# A nanobody against an LGFP repeat protein, one substitution at a time

The target is an LGFP repeat-containing protein from Microbacterium.

Target sequence: QYPTGPVVCGKLQDGCYQNFQGGAISWTESTGAWETHGVIRTYWRAQDFERGEMGYPTGAVKQMSDAAEQSFQGGTARWDAQTDSVSLIR

Starting nanobody: QVQLQESGGGLVQAGGSLRLSCAASGNTVSLIEMGWYRQAPGKEREFVAAILRGGTTFYADSVKGRFTISRDNAKNTVYLQMNSLKPEDTAVYYCASDFERYWGQGTQVTVSS

This is the structural model for those sequences.
Amino acid sequence: QYPTGPVVCGKLQDGCYQNFQGGAISWTESTGAWETHGVIRTYWRAQDFERGEMGYPTGAVKQMSDAAEQSFQGGTARWDAQTDSVSLIR
Amino acid sequence: QVQLQESGGGLVQAGGSLRLSCAASGNTVSLIEMGWYRQAPGKEREFVAAILRGGTTFYADSVKGRFTISRDNAKNTVYLQMNSLKPEDTAVYYCASDFERYWGQGTQVTVSS
Repeated sequence: QYPTGPVVCGKLQDGCYQNFQGGAISWTESTGAWETHGVIRTYWRAQDFERGEMGYPTGAVKQMSDAAEQSFQGGTARWDAQTDSVSLIR
Repeated sequence: QVQLQESGGGLVQAGGSLRLSCAASGNTVSLIEMGWYRQAPGKEREFVAAILRGGTTFYADSVKGRFTISRDNAKNTVYLQMNSLKPEDTAVYYCASDFERYWGQGTQVTVSS
């Protein structure tokens, strides 16, 4: 995927991000770099990204037949395909 | 491809209300997510609200309780009801769909004090 913007640094925890066509990559020295996209990224945005209780992503999206999950510093975001809902599990 | 067209912007006094509409056309089979962003002069574009095809909604903290997003899937249209408007809500409001893949041209909302 092609970047759609520059690398932006100076975020909380000395973090950086860069937007791409399908999502964004966000990273800090402690978390490493992880991509976010889709409903989970929409949820993270609504929680004010790294400034909210979720913090930065800490793992890849785990795609399952009826759900998707992604780990963040503040918990695991889970999208449930059947109910079309998303929440943070601690 | 998807085309998005906003309407409903205008001038309104503080405390007033406006309802924005965004109609989608073209290949609209997969409008999984639709939403609204806004950009005030000299500021970065910021998220306002989003709604999934199934009806789940998301809001920025600055608009919770005042703005309501809804969608009519039969008309491929998303709405933003804006109540209790403040001068700081003044911006160009953009409709976006499918996780910011498609964007409208924007509609101006001006809230006078």

Every structure and every outcome described here is computed, judged at the predicted binding interface, and nothing has been measured.

## The CDR3 charge facing R45

What happens when E100, in CDR3 (counting straight along the chain), becomes tyrosine in the starting design? E100Y underperforms in silico by a wide margin, so the starting design remains the best design so far. The original glutamate forms a salt bridge with the target's R45, a helix residue. Y100 leaves the model without a trustworthy binding pose. A likely reason is that tyrosine, though large and aromatic, has no negative charge to offer an arginine.

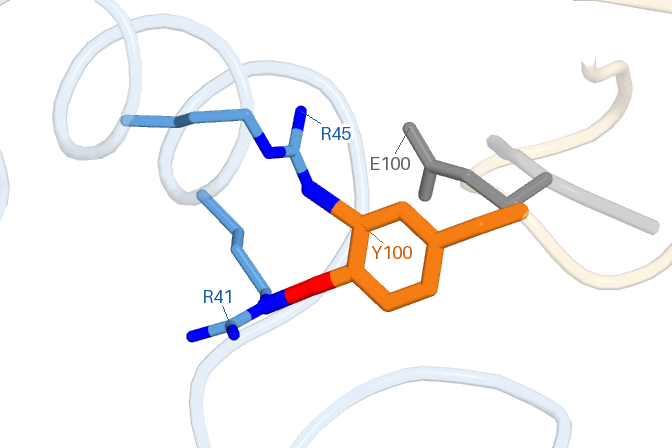
Close-up of E100Y, with the old side chain in gray, the new one in orange and target residues R41 and R45 in blue. Each close-up shows one of several predicted models, with close polar atoms joined by dashes; the text follows the consensus of the predictions, so the two can differ.

## The CDR2 loop beside D84

What does a long, charged side chain do in place of no side chain at all, as in G54K in CDR2? It is predicted to strengthen binding, and K54 is carried forward in the best design so far. G54 makes a hydrogen bond through its backbone to the target's D84, on a strand. In the new model that bond is no longer listed, but the lysine side chain lies against D84. The gain may come from placing a positive charge near an acidic residue.

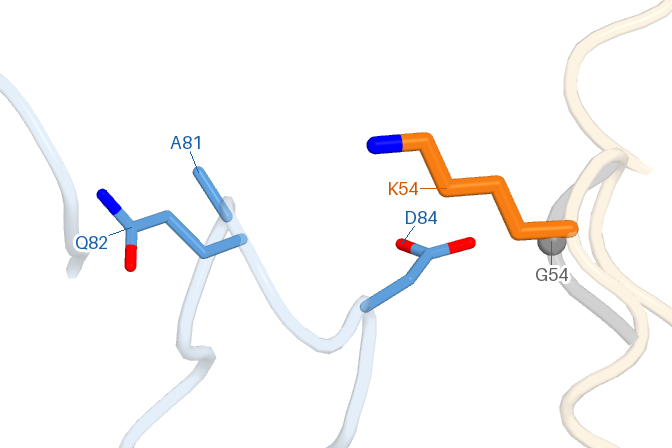
Close-up of G54K, with target residues A81, Q82 and D84.

Can L52, two positions earlier in CDR2, be an acid instead? L52D scores far below the best design so far, which keeps its leucine. L52 rests against V39, on a target helix, and D84. With D52 no reliable pose emerges. The inference is that a negative charge suits neither greasy V39 nor the like-charged D84.

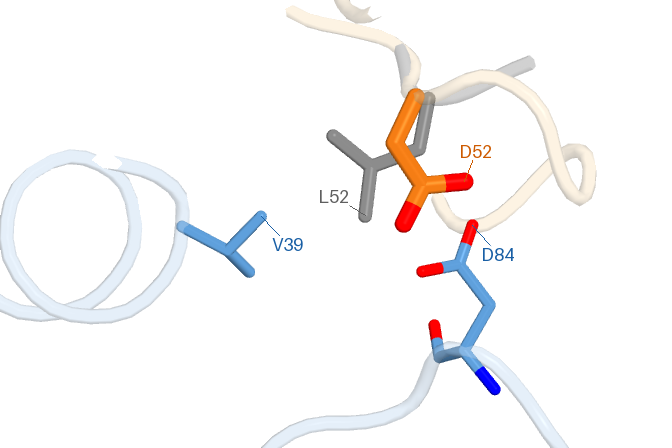
Close-up of L52D, the variant laid onto the earlier design's pose, with target residues V39 and D84.

And if the charge at position 52 is positive, as in L52K? This too is far inferior by the score, and L52 stays. The binder settles into a different pose, in which K52 forms a salt bridge with the target's D48 rather than contacting V39 and D84. A new salt bridge evidently does not make up for the change. Probably the charged lysine is a poor substitute for leucine's greasy contact with V39.

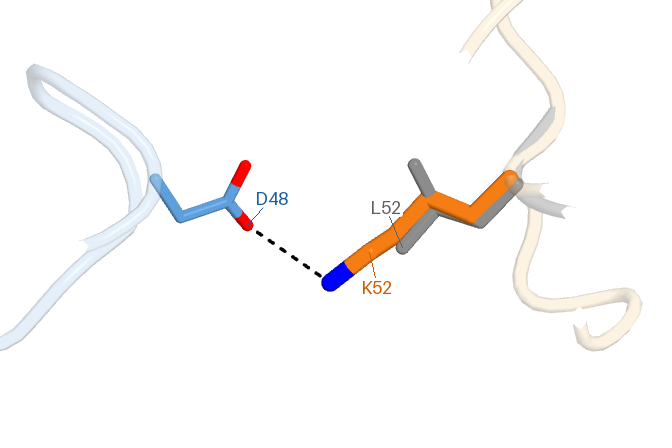
Close-up of L52K, the old binder laid onto the new pose, with target residue D48.

## Two phenylalanines at the helical face

Does F99, in CDR3, tolerate an added hydroxyl? F99Y scores level with the best design so far, so there is no reason to replace the phenylalanine. Both side chains pack against the target's G38 and V39, and in the variant the binder's F58 also touches V39. Tyrosine keeps the aromatic ring, which probably explains why so little changes.

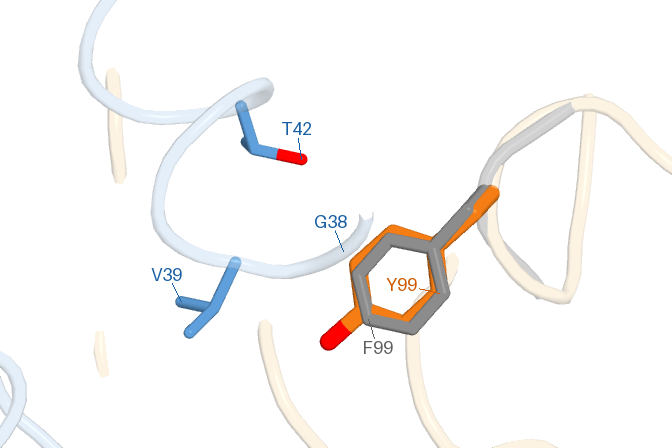
Close-up of F99Y, with target residues G38, V39 and T42.

What if F58, in CDR2, gives way to histidine, a smaller and more polar ring? F58H is predicted to weaken binding severely, and F58 is kept. The phenylalanine nestles among T42, Y43 and A46 on the target's helices; H58 yields no dependable pose. Being aromatic is apparently not enough here, and the added polarity is a plausible cause.

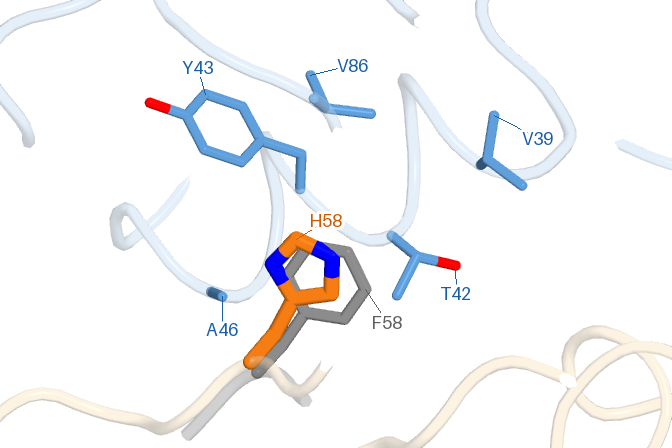
Close-up of F58H, with target residues V39, T42, Y43, A46 and V86.

Does asparagine fare any differently at the same position? F58N is another large predicted loss, and the phenylalanine remains. Once more the contacts with T42, Y43 and A46 give way to a model without a confident placement. Asparagine is small, polar and not aromatic, so it probably cannot replace the greasy surface that F58 provides.

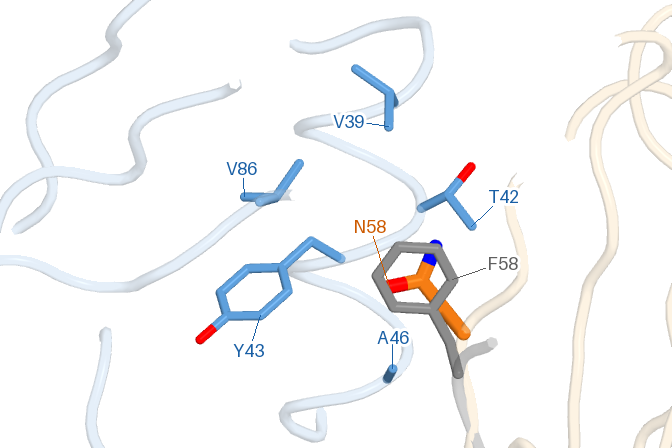
Close-up of F58N, with target residues V39, T42, Y43, A46 and V86.

## Position 56 along the target strand

How does T56, also in CDR2, compare with a long, positively charged arginine? T56R is neither clearly superior nor clearly inferior by the score, and the threonine stays. The T56 side chain hydrogen-bonds to the backbone of D84. R56 instead lies against D84 and bonds to the backbone of V86, further along the strand. One set of contacts seems to be traded for another of similar worth.

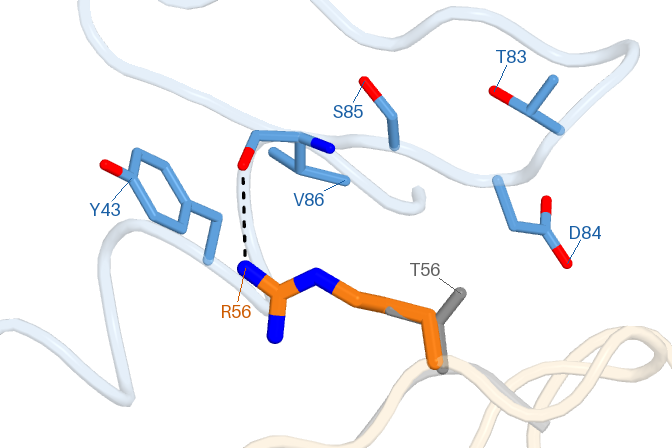
Close-up of T56R, with target residues Y43, T83, D84, S85 and V86.

And a long side chain that is polar but uncharged, T56Q? It outperforms the best design so far in silico, so Q56 joins K54 in the design carried forward. Q56 packs along S85 and V86 and hydrogen-bonds to the backbone of V86. Nearby, the binder's R53 and K54 now make backbone hydrogen bonds to D84. Since R56 also reached the V86 backbone without a gain, that bond alone is unlikely to be the reason; the extra backbone bonds may contribute.

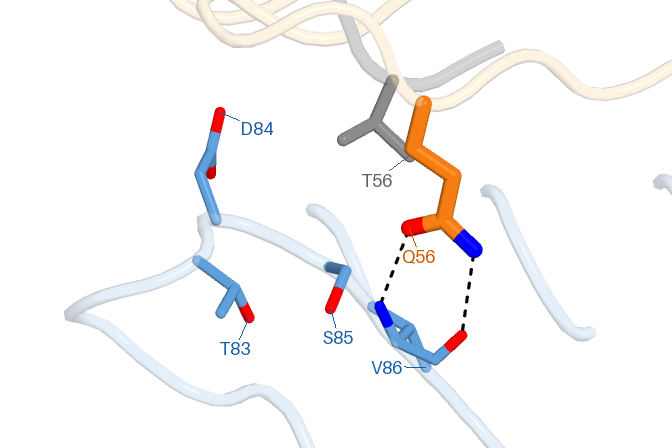
Close-up of T56Q, with target residues T83, D84, S85 and V86.

## The greasy contact at V39 and its neighbor E33

With K54 and Q56 in place, can L52 be exchanged for its isomer isoleucine? L52I falls far below the best design so far, and the leucine stays. Yet I52 touches the same two target residues, V39 and D84. The listed contacts do not explain the loss. They show only that equal greasiness and equal size are no guarantee of an equal result.

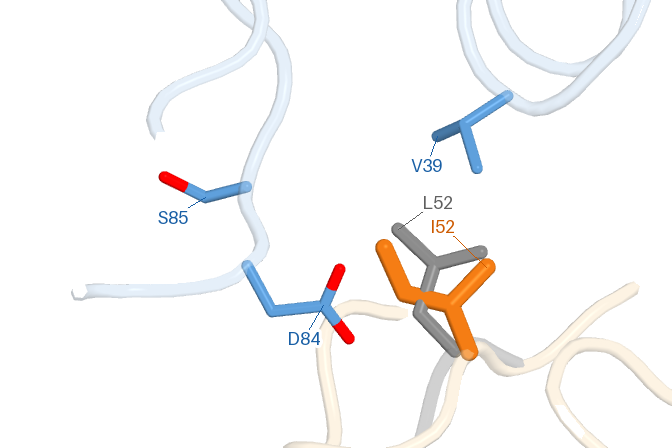
Close-up of L52I, with target residues V39, D84 and S85.

What does an aromatic ring do at E33, in CDR1? E33Y is predicted to weaken binding greatly, so the glutamate is retained. E33 makes only marginal contact with the target's T42, whereas Y33 packs firmly against it. More contact thus comes with a much poorer score, and nothing in the contacts accounts for it.

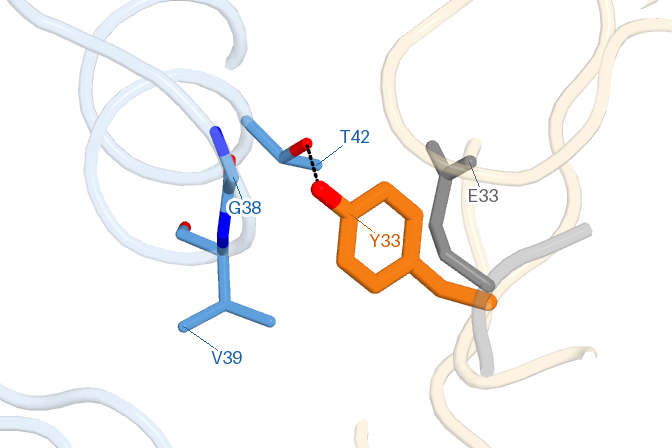
Close-up of E33Y, with target residues G38, V39 and T42.

Would a larger, aromatic side chain serve at position 52? L52F performs about as well as the best design so far, which therefore keeps L52. F52 holds on to V39 and D84 and adds T42 and V86. The wider contact brings no clear predicted gain, though phenylalanine's greasy character probably helps it stand in for leucine.

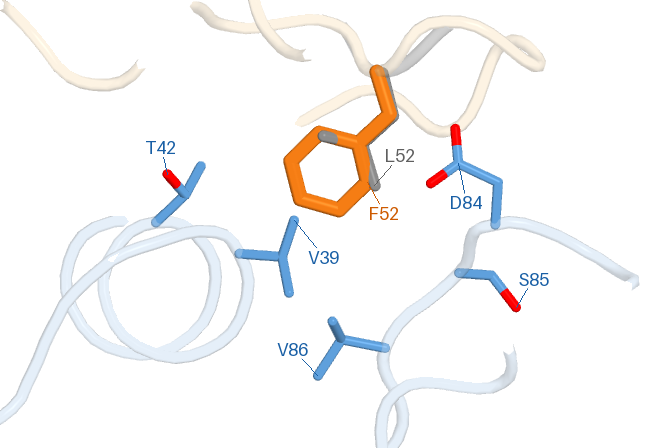
Close-up of L52F, with target residues V39, T42, D84, S85 and V86.

## CDR3 and R45 again

What if the charge at E100 is reversed, as in E100R? The predicted loss is large, and E100 is kept. The salt bridge with the target's R45 cannot form, and no convincing pose replaces it. Two positive charges facing each other would be expected to repel, which fits the result.

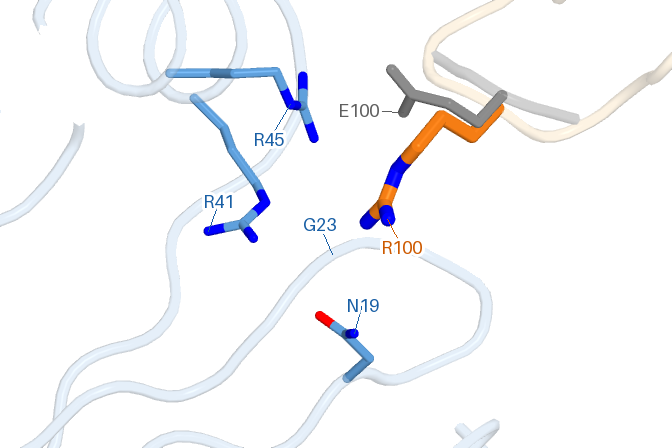
Close-up of E100R, with target residues N19, G23, R41 and R45.

Does E100Y behave differently now that K54 and Q56 are present? It still scores below the best design so far, plainly, though less drastically than in the starting design, and the glutamate stays. Y100 finds no lasting contact on the target where E100 had its salt bridge. As before, the missing negative charge is the likeliest reason.

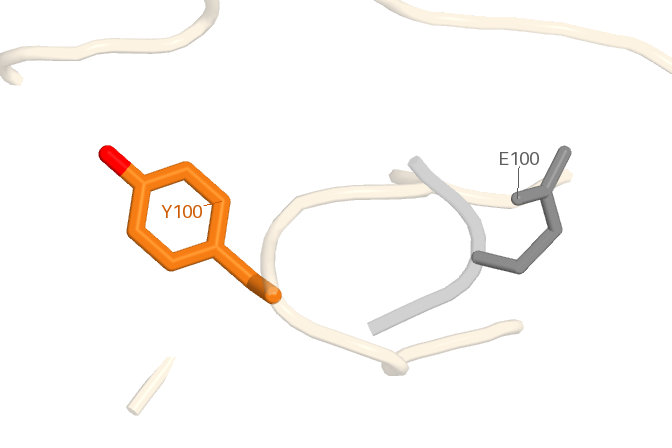
Close-up of E100Y in the later design, the old binder laid onto the new pose, with no target residue close enough to be drawn.

## The rim and center of CDR2

Does the hydroxyl of Y59, at the rim of CDR2, matter? Y59F makes no real difference to the score, and the tyrosine is left in place. Both side chains only graze the target's A46. With so little contact either way, a small change in polarity probably has little to act on.

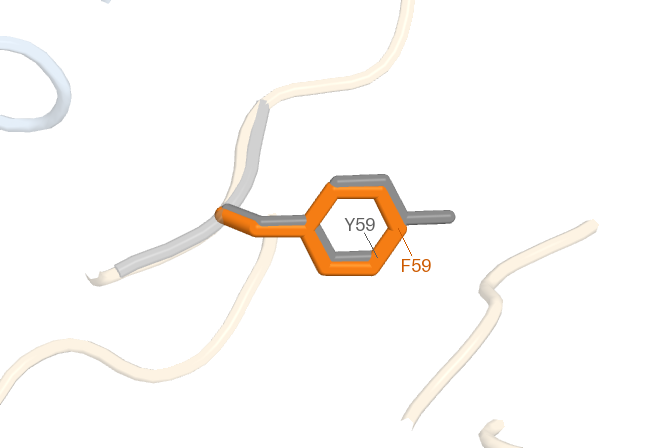
Close-up of Y59F, with no target residue close enough to be drawn.

Can L52 be trimmed to the smaller valine? L52V is far inferior by the score, and the leucine stays. V52 still meets V39 and D84, F58 gains contact with V39, and the K54 side chain bonds to the backbone of A81. However, the backbone hydrogen bonds from R53 and K54 to D84 disappear, and their loss may be part of the cause.

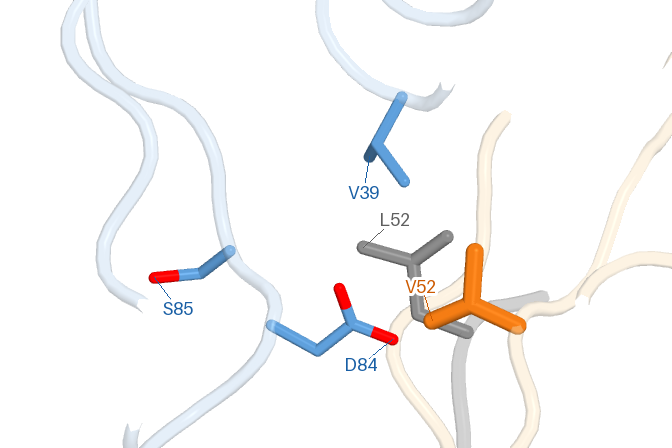
Close-up of L52V, with target residues V39, D84 and S85.

Could an aromatic residue replace the lysine at position 54? K54Y greatly underperforms the best design so far, so K54 stays. The lysine packs on D84, bonds to it through its backbone, and bonds through its side chain to the backbone of Q82. Y54 packs on T83 and D84 but makes neither hydrogen bond, and L52 loses its contact with D84. Losing the positive charge beside D84 probably hurts as well.

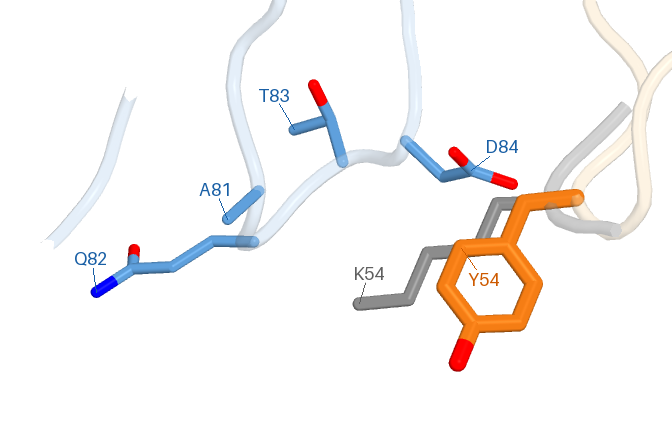
Close-up of K54Y, with target residues A81, Q82, T83 and D84.

The overall best is therefore the starting nanobody with G54K/T56Q, which scores far above the original.

Final design: QVQLQESGGGLVQAGGSLRLSCAASGNTVSLIEMGWYRQAPGKEREFVAAILRKGQTFYADSVKGRFTISRDNAKNTVYLQMNSLKPEDTAVYYCASDFERYWGQGTQVTVSS

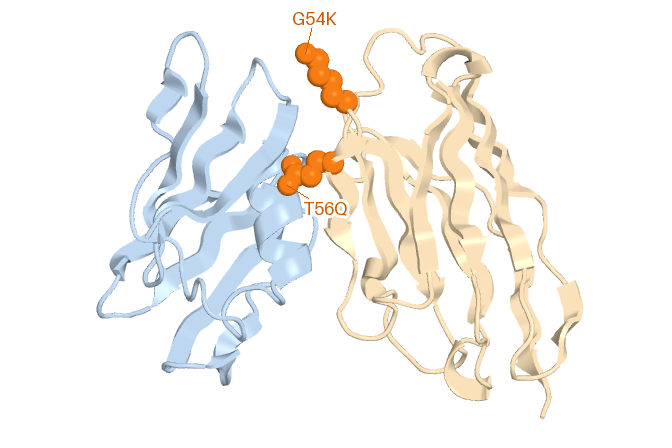
The whole final complex, target pale blue and binder pale orange, with the side chains that differ from the start shown as orange spheres.

## What this target wants from a binder

The predictions favor a negative charge at position 100 to pair with the target's R45; tyrosine and arginine both fail there. They favor phenylalanine at position 58, against T42, Y43 and A46, and an aromatic ring at 99, where phenylalanine and tyrosine score alike.

Position 52 wants a greasy side chain, but a particular one: leucine or phenylalanine, not isoleucine or valine, and not a charge. Beside D84, lysine at 54 is preferred to both glycine and tyrosine. At 56, glutamine is favored over threonine and, less directly, over arginine, which only matched threonine.

E33 is best left alone, for reasons the contacts do not reveal, while Y59 can lose its hydroxyl at no clear cost. Y37 and F47 also contact R45 in the model but were never varied, so their importance remains open. More contact is not a dependable guide, as E33Y and L52F show. Whether any of these designs truly binds is unknown.